The target is a YceI family protein from Paracoccaceae: MIRAIPTILAFMAVPLAAYAEPQAYRIDTSHSQAVFSFNHHGFSQVSGILTGISGTILFDRDAPEASSVTAAIPLASLTTGHEDQDRDILSPDFLGAEKAPEVTFRSSSIEVVGIDRALIGGELSLNGITKQVVLDTVLRKDGVSMKGTPTLGLEATTTLLRSDFGAGRSAPDNSDMIEVRLSIEAAQAGQQ

The starting design is a 64-residue minibinder: MEESKAARLLRLYKALLRNGGSLFTEATFKQAMRILKKNGASPEQLREFKDAYEEARRRREAAQ

The predicted pose of the binder on its target:
């Protein structure tokens, strides 16, 4: 009676692909927004919100500087809470939303400056004009949603000059500088 | 040739500074100086950034 027990050498291949390659995260349009503000004649800061932010983050957890971001924001989502003001801001004199209905961003560099902080350089297109901008970005959370989907929470800030985009009418009475704060959620893109 | 990390950071921080307005405070400047030093910025690079910050601050004060 011969007992040959086949030893299954479980070759535990470390899934190098999970650590060495970027993973795609889809921006959640329902939980991502941009808040902007400008000074009105020195009396107040006027704020508005842009929503419906879409795009993709290719996130490399092991080499974050090799990551990339593309995003789009529909200008039709803009509100300051004042309909006449919103119409004016979207007009050809300002953001020109009819001819250029989206704000777009494509990253070109990412420089890590802390454990959860990076400067993201890239091209912003607004009002048909493309300029280099820098986002001061914080990774708030790298976690898992209630559905078990890997999910990122990010915040970023930048300042834009309206005149850089041909939208500087009424400066300096309405400030040329626009402060922007982004709050972004992105869920890992899955295979169905 | 390849740009150093300090040089890339200097360029990006100067771009933020140009448009920074109220977001680029003295606290933000001090933090950026710390980050530049940590990433090997030379004394000349640190002086370049400090000079840019002071010029931007003067421009903001003159524009009020």
């Amino acid at each position: 009676m011969i007992r040959a027990i086949p030893t299954i050498l479980a070759f535990m291949a470390v899934p190098l692909a999970a650590y060495a390659e970027p993973q795609a995260y889809r921006i959640d349009t329902s939980h991502s927004q941009a808040v902007f503000s400008f000074n009105h004649h020195g009396f107040s800061q006027v704020s508005g919100i842009l929503t419906g932010i879409s795009g993709t983050i290719l996130f490399d957890r092991d080499a974050p500087e090799a990551s990339s971001v593309t995003a789009a924001i529909p200008l039709a989502s803009l509100t300051t809470g004042h309909e006449d003001q919103d119409r004016d801001i979207l007009s050809p004199d300002f953001l020109g939303a009819e001819k250029a209905p989206e704000v777009t961003f494509r990253s070109s560099s990412i420089e890590v400056v802390g454990i959860d902080r990076a400067l993201i350089g890239g091209e912003l297109s607004l009002n048909g004009i493309t300029k280099q901008v820098v986002l001061d970005t914080v990774l708030r959370k790298d976690g898992v949603s209630m559905k078990g989907t890997p999910t990122l929470g990010l915040e970023a800030t930048t300042t834009l000059l309206r005149s850089d985009f041909g939208a500087g009418r009424s400066a300096p009475d309405n400030s040329d500088m626009i402060e922007v704060r982004l709050s972004i959620e992105a869920a890992q893109a899955g295979q169905q | 040739m390849e740009e150093s990390k300090a040089a890339r950071l200097l360029r990006l921080y100067k771009a933020l500074l140009r448009n920074g307005g109220s977001l680029f405070t003295e606290a933000t400047f001090k933090q950026a100086m710390r980050i530049l030093k940590k990433n090997g910025a030379s004394p000349e690079q640190l002086r370049e950034f400090k000079d840019a910050y002071e010029e931007a601050r003067r421009r903001r004060e003159a524009a009020q």

The site lies mostly on the target's β-strands. It offers nonpolar side chains, including Val113, Leu119, Val133 and Val134, alongside the polar Gln132, Thr158 and Thr159. Charge comes from Glu111 and Arg117 on the strands and from Glu65 and Asp164 in helices. The binder lays its first helix across this surface, with further contacts from the following loop and its second helix. All structures and binding effects described here are computed, and none has been measured. Each mutant is built from the best design so far, called the working design, and compared with it.

The first mutant, L12K, is expected to be a much weaker binder. Leu12, in the binder's first helix, packs against the target's Glu111, Leu119 and Val134, whereas the lysine mutant has no reliably modelled placement. A lysine might seem a good partner for Glu111, but it would also bring a charge up against two nonpolar side chains, which probably costs more than the pairing could repay. Leu12 stays.

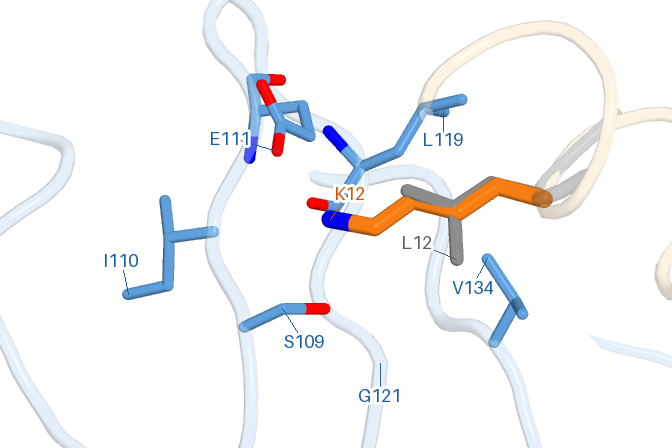
L12K, overlaid on the earlier pose near target Glu111, Leu119 and Val134, with the old side chain gray, the new one orange and target residues blue. Here and below, any dashes link polar atoms that lie close in one sampled model; the text follows the consensus of the predictions, so the two can differ.

Combining K5I with G21V is also expected to give a much weaker binder. Lys5, near the start of the first helix, forms a salt bridge with the target's Glu65 and a hydrogen bond to the backbone of its Val112. An isoleucine side chain can do neither. Gly21, in the binder's loop, only grazes target Met177, but valine there could restrict the backbone. No dependable complex emerges to separate these effects, and both substitutions are dropped.

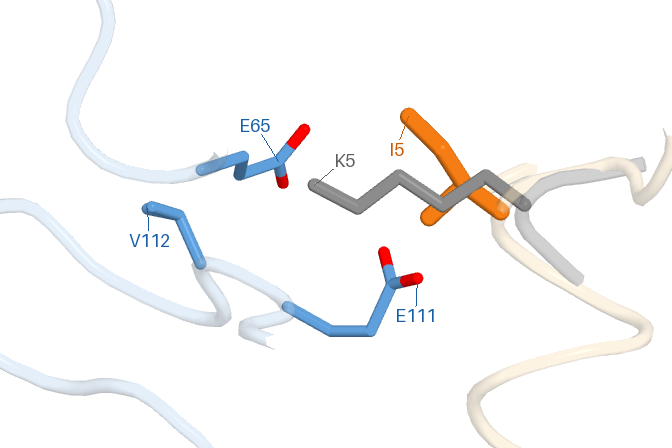
K5I, overlaid on the earlier pose beside target Glu65, Glu111 and Val112.

With K5V alone, the expectation is again a far weaker binder, with no well-defined position on the target. Since Gly21 is untouched, replacing the lysine is enough to do the damage. Valine is short and uncharged, so the likely cause is the loss of the amino group that links the binder to Glu65 and Val112. The working design keeps Lys5.

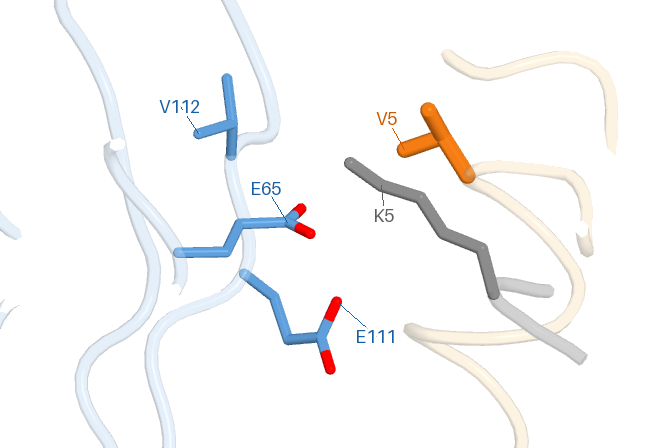
K5V with target Glu65, Glu111 and Val112.

The double mutant L16R, Q31M is expected to bind much more weakly. Leu16 sits one helical turn beyond Leu12 and shares its nonpolar partners, target Leu119 and Val134. Gln31, in the second helix, hydrogen bonds to target Arg117. The mutant thus puts a charge on a nonpolar patch while removing a polar contact elsewhere. Either could explain why it cannot be docked with confidence, and neither is kept.

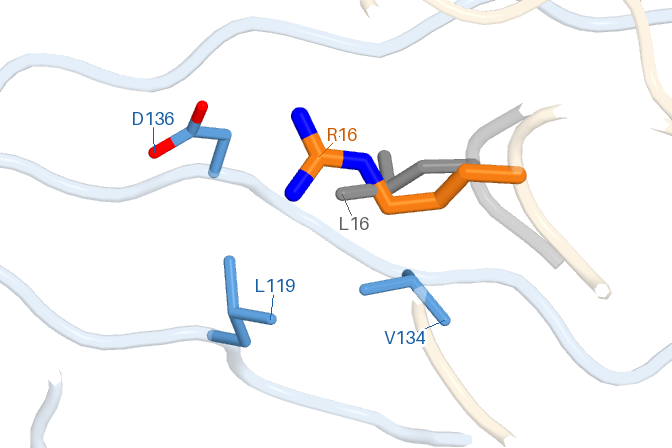
L16R, overlaid on the earlier pose near target Leu119, Val134 and Asp136.

N19Q is expected to make a stronger binder. Asn19, near the end of the first helix, rests against target Thr159 and Leu161. Glutamine carries the same amide on a chain one methylene longer. It packs against Val133 and hydrogen bonds to Thr158 and to the backbones of Val134 and Thr159, while its own backbone also bonds to Thr159. The extra reach appears to let it tie neighboring strands to the binder.

Some contacts are given up: binder Arg18 loses its salt bridge with Asp164, Ser22 its hydrogen bond to Glu179, and Leu23 its packing against Thr158. The new network evidently outweighs them, and this mutant becomes the working design.

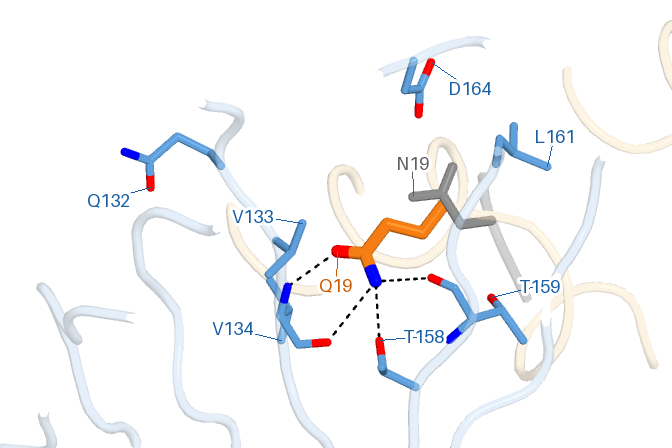
N19Q among target Val133, Val134, Thr158, Thr159 and Leu161.

A much weaker binder is expected from L12N together with Y13F, and its placement is uncertain. Asparagine is shorter and more polar than the leucine that covers target Leu119 and Val134. Binder Tyr13 also leans on Leu119, and phenylalanine retains its ring, losing only the hydroxyl. Given the result with L12K, position 12 is the likelier culprit, although Y13F is not tested alone. Both are discarded.

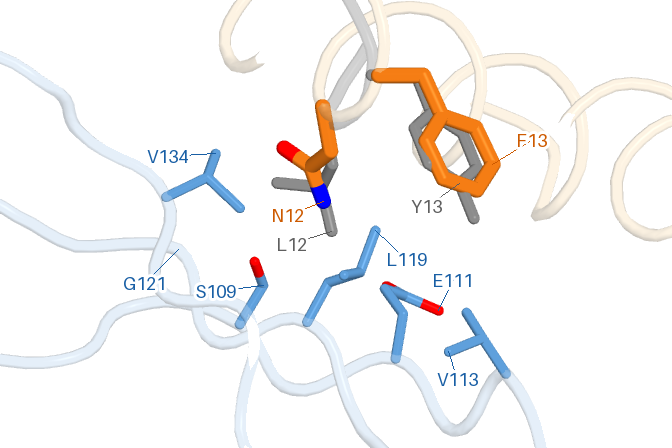
L12N and Y13F with target Glu111, Val113, Leu119 and Val134.

The pair G20M and Q31D is expected to leave binding about the same. Gly20, at the end of the first helix, makes a backbone hydrogen bond to target Thr159, whereas methionine merely brushes Thr159 and Met177. Gln31 by now has little contact with target Arg117, and aspartate forms a salt bridge with it. Binder Arg18 also regains Asp164, and Leu23 packs against Met177 and Glu179. Gains and losses may cancel, or each may be small. The working design is unchanged.

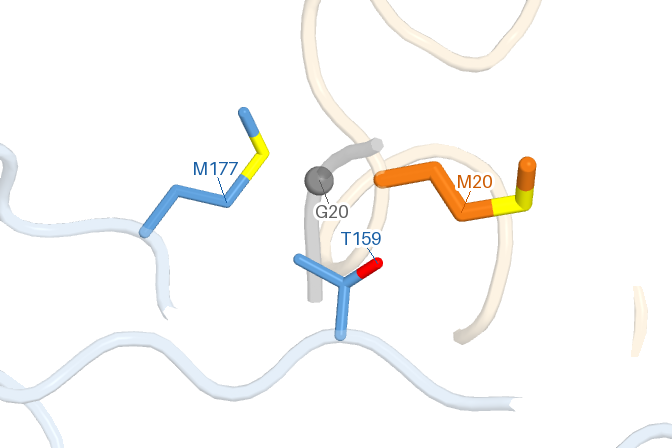
G20M beside target Thr159 and Met177.

G20A is expected to be a far weaker binder, and it yields no trustworthy complex. Glycine can adopt helix-ending conformations that other residues find difficult, so it is tempting to blame the added methyl group for disturbing the backbone bond to Thr159. Yet the much larger methionine was tolerated here, albeit alongside Q31D. The contacts do not explain this result, and alanine is not adopted.

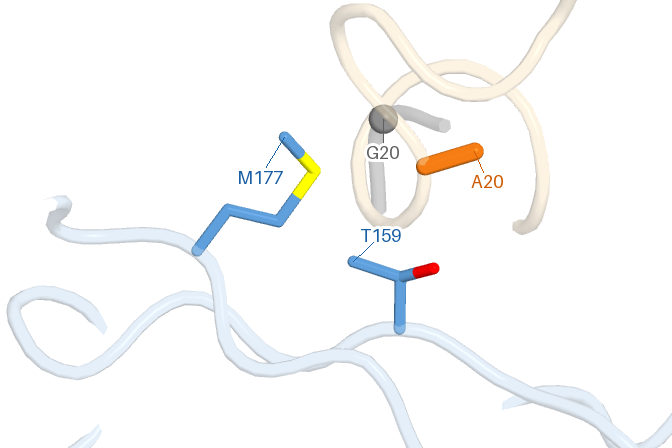
G20A beside target Thr159 and Met177.

Making L9E and I35T together is expected to weaken binding greatly. Leu9, in the first helix, lies against target Glu111, so a glutamate here would face a like charge. Ile35, in the second helix, packs against target Val113, and threonine offers it a smaller, more polar surface. Both changes are plausible liabilities, but with no convincing bound structure the blame cannot be divided. Neither goes forward.

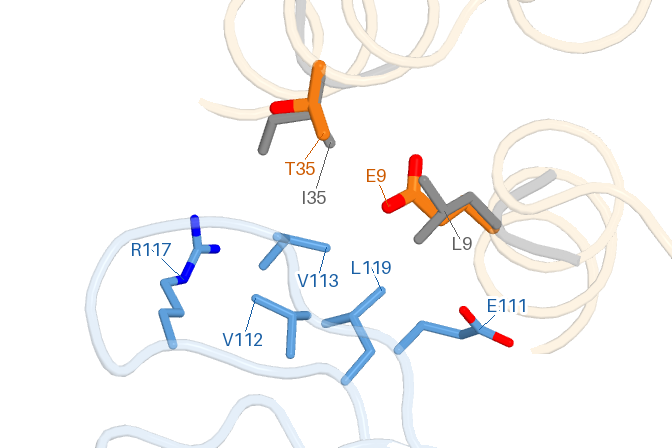
L9E and I35T, overlaid on the earlier pose near target Glu111, Val113 and Arg117.

The mutant carrying L9I and Q31D is expected to be a stronger binder. Isoleucine keeps position 9 nonpolar but branches closer to the backbone, and its packing shifts from target Glu111 to Val113. Asp31 again turns a marginal contact with Arg117 into a salt bridge. Elsewhere, binder Lys5 gains a salt bridge with Glu111, while Leu16 loses its packing against Leu119. Both substitutions suit their partners chemically, but Q31D brought no net gain when paired with G20M, and neither is tested alone. They enter the working design together.

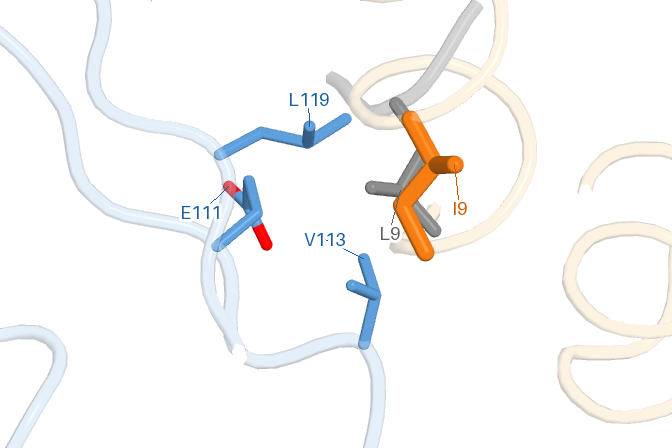
L9I with target Glu111, Val113 and Leu119.

Q19E combined with D31Q is expected to produce a much weaker binder, for which no pose is reliable. Restoring Gln31 forfeits the salt bridge with Arg117, but earlier designs docked well with glutamine there, so suspicion falls mainly on position 19. Glutamate has nearly the shape of glutamine, yet its side chain cannot donate hydrogen bonds to backbone carbonyls, and it brings a negative charge near target Asp164. Gln19 and Asp31 are retained.

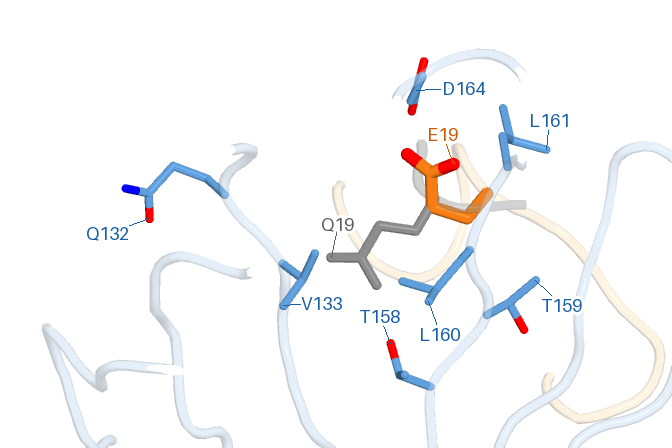
Q19E among target Val133, Thr158, Thr159, Leu160 and Asp164.

For K5R with S22K, the expected result is a far weaker binder. Lys5 now bridges target Glu65 and Glu111 while bonding to the Val112 backbone. Arginine preserves the charge, but its broad, flat end may not fit the same arrangement. In the loop, Ser22 touches target Met177 and hydrogen bonds to Glu179. Lysine could in principle pair with that glutamate, though it is much longer than serine. The mutant has no settled placement to show which change is at fault, and it is set aside.

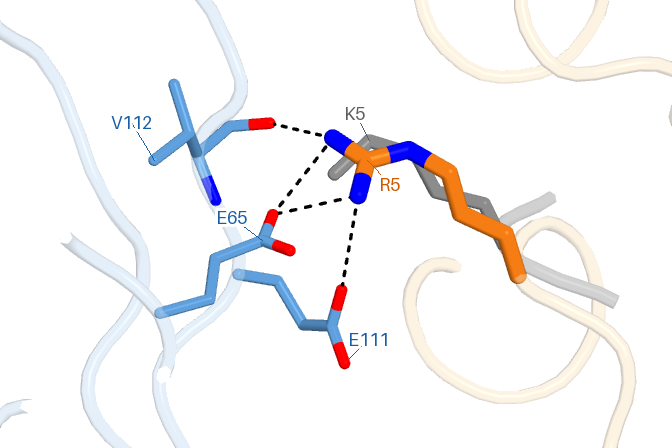
K5R with target Glu65, Glu111 and Val112.

The double mutant Q19Y, G20Y is likewise expected to be a much weaker binder, with no credible docking. Tyrosine at position 19 replaces the amide that bonds to target Val134, Thr158 and Thr159 with a bulky ring. Gly20 only skims Thr159, Leu161 and Met177, and another ring there may crowd the end of the helix. Loss of the Gln19 network seems a sufficient explanation, though it is not isolated. Both tyrosines are rejected.

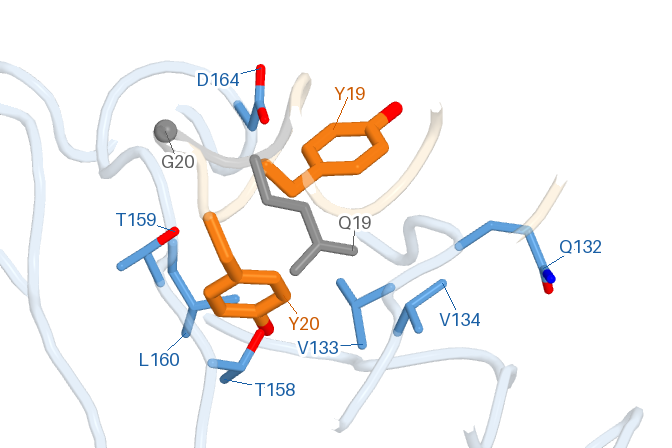
Q19Y and G20Y, overlaid on the earlier pose near target Val133, Val134, Thr158 and Thr159.

A15I together with L16M is expected to give a stronger binder. Ala15, in the first helix, scarcely reaches target Val134, whereas isoleucine packs against Gln132, Val133 and Val134. Methionine at position 16 keeps the leucine's contact with Val134 but not that with Thr158. Binder Ile9 also gains packing against Glu111, and Gly21 loses a backbone hydrogen bond to Thr159. The larger nonpolar side chain at position 15 probably fills unused space, although the gain belongs to the pair. Both are carried forward.

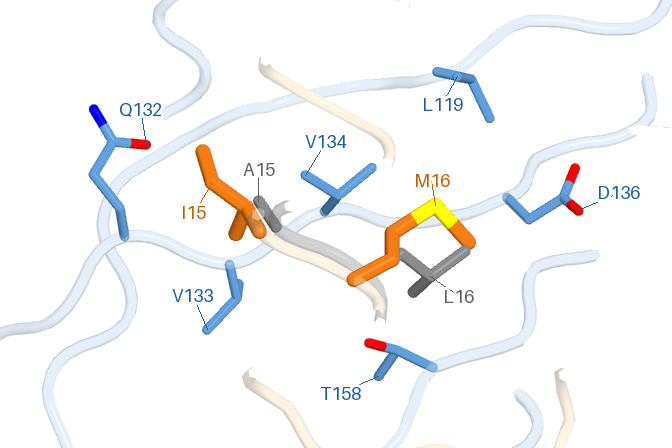
A15I and L16M with target Leu119, Gln132, Val133, Val134 and Thr158.

With Q19L and G20T, the design is expected to become a far weaker binder, and its bound position is unresolved. Leucine might still pack against target Val133, but its side chain cannot make the hydrogen bonds of Gln19. Threonine puts a β-branched residue in place of a glycine that hardly contacts the target, and may strain the helix end. The result fits a need for the amide at position 19, with the caveat that position 20 changes too. Neither substitution is kept.

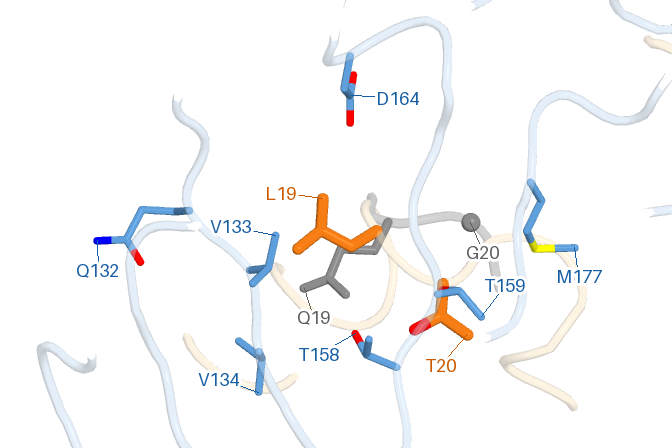
Q19L and G20T, overlaid on the earlier pose near target Val133, Val134, Thr158 and Thr159.

The mutant with G20Q and L23G is expected to be a stronger binder. Gln20 packs against target Thr159, which glycine only grazed. In the loop, Leu23 had been lying against that same threonine, and Gly23 leaves just a faint contact with Met177. Binder Gln19 also gains packing against Leu160. Position 20 seems to take over the role of position 23, and removing the leucine may make room for it or loosen the loop. The pair is accepted together.

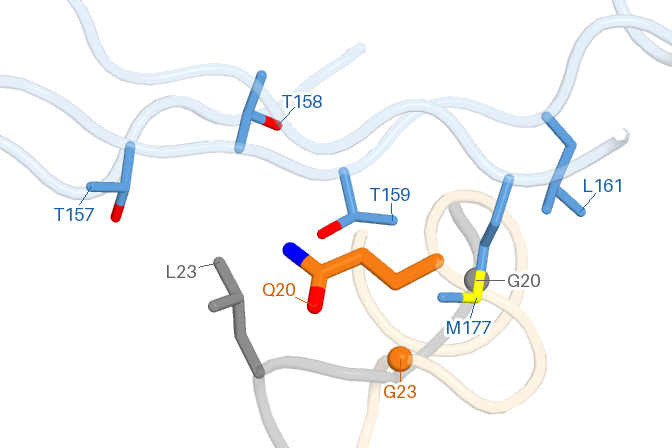
G20Q and L23G with target Thr158, Thr159, Leu161 and Met177.

This is the best design overall. It carries L9I, A15I, L16M, N19Q, G20Q, L23G and Q31D, has a confidently modelled interface, and is expected to be a much stronger binder than the starting design.

Its sequence is: MEESKAARILRLYKIMLRQQGSGFTEATFKDAMRILKKNGASPEQLREFKDAYEEARRRREAAQ

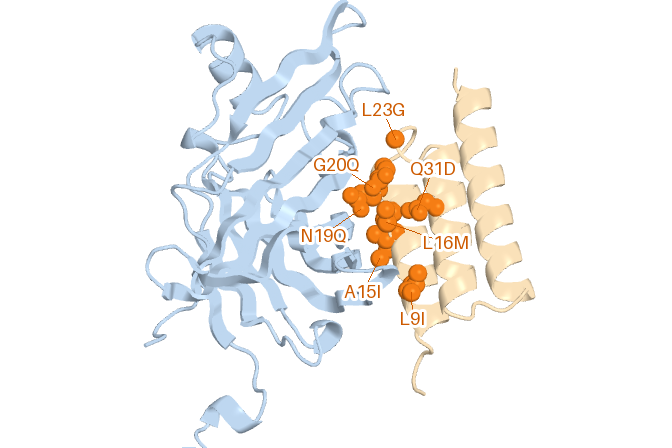
The whole final complex, with the target pale blue, the binder pale orange and side chains that differ from the start as orange spheres.

Against this target, the predictions favor a helix with a nonpolar middle and a polar anchor at each end. In the middle, binder Ile9, Leu12, Tyr13, Ile15 and Met16 cover target Val113, Leu119, Val133 and Val134, supported by Ile35 from the second helix. At one end, Lys5 engages Glu65 and the Val112 backbone, while Arg8 pairs with Glu111. At the other, Gln19 supplies a neutral amide long enough to bond with Thr158 and the backbones of Val134 and Thr159. An aspartate at position 31 complements target Arg117, and Gln20 is favored in company with Gly23.

The predictions argue against charged or polar residues in the nonpolar middle, most clearly at position 12, and against trading away Lys5 or Gln19. Even the close relatives arginine and glutamate fare badly at those anchors, though each is tried only alongside another substitution. Position 20 follows no simple rule of size, so a residue there is best judged together with the adjoining loop.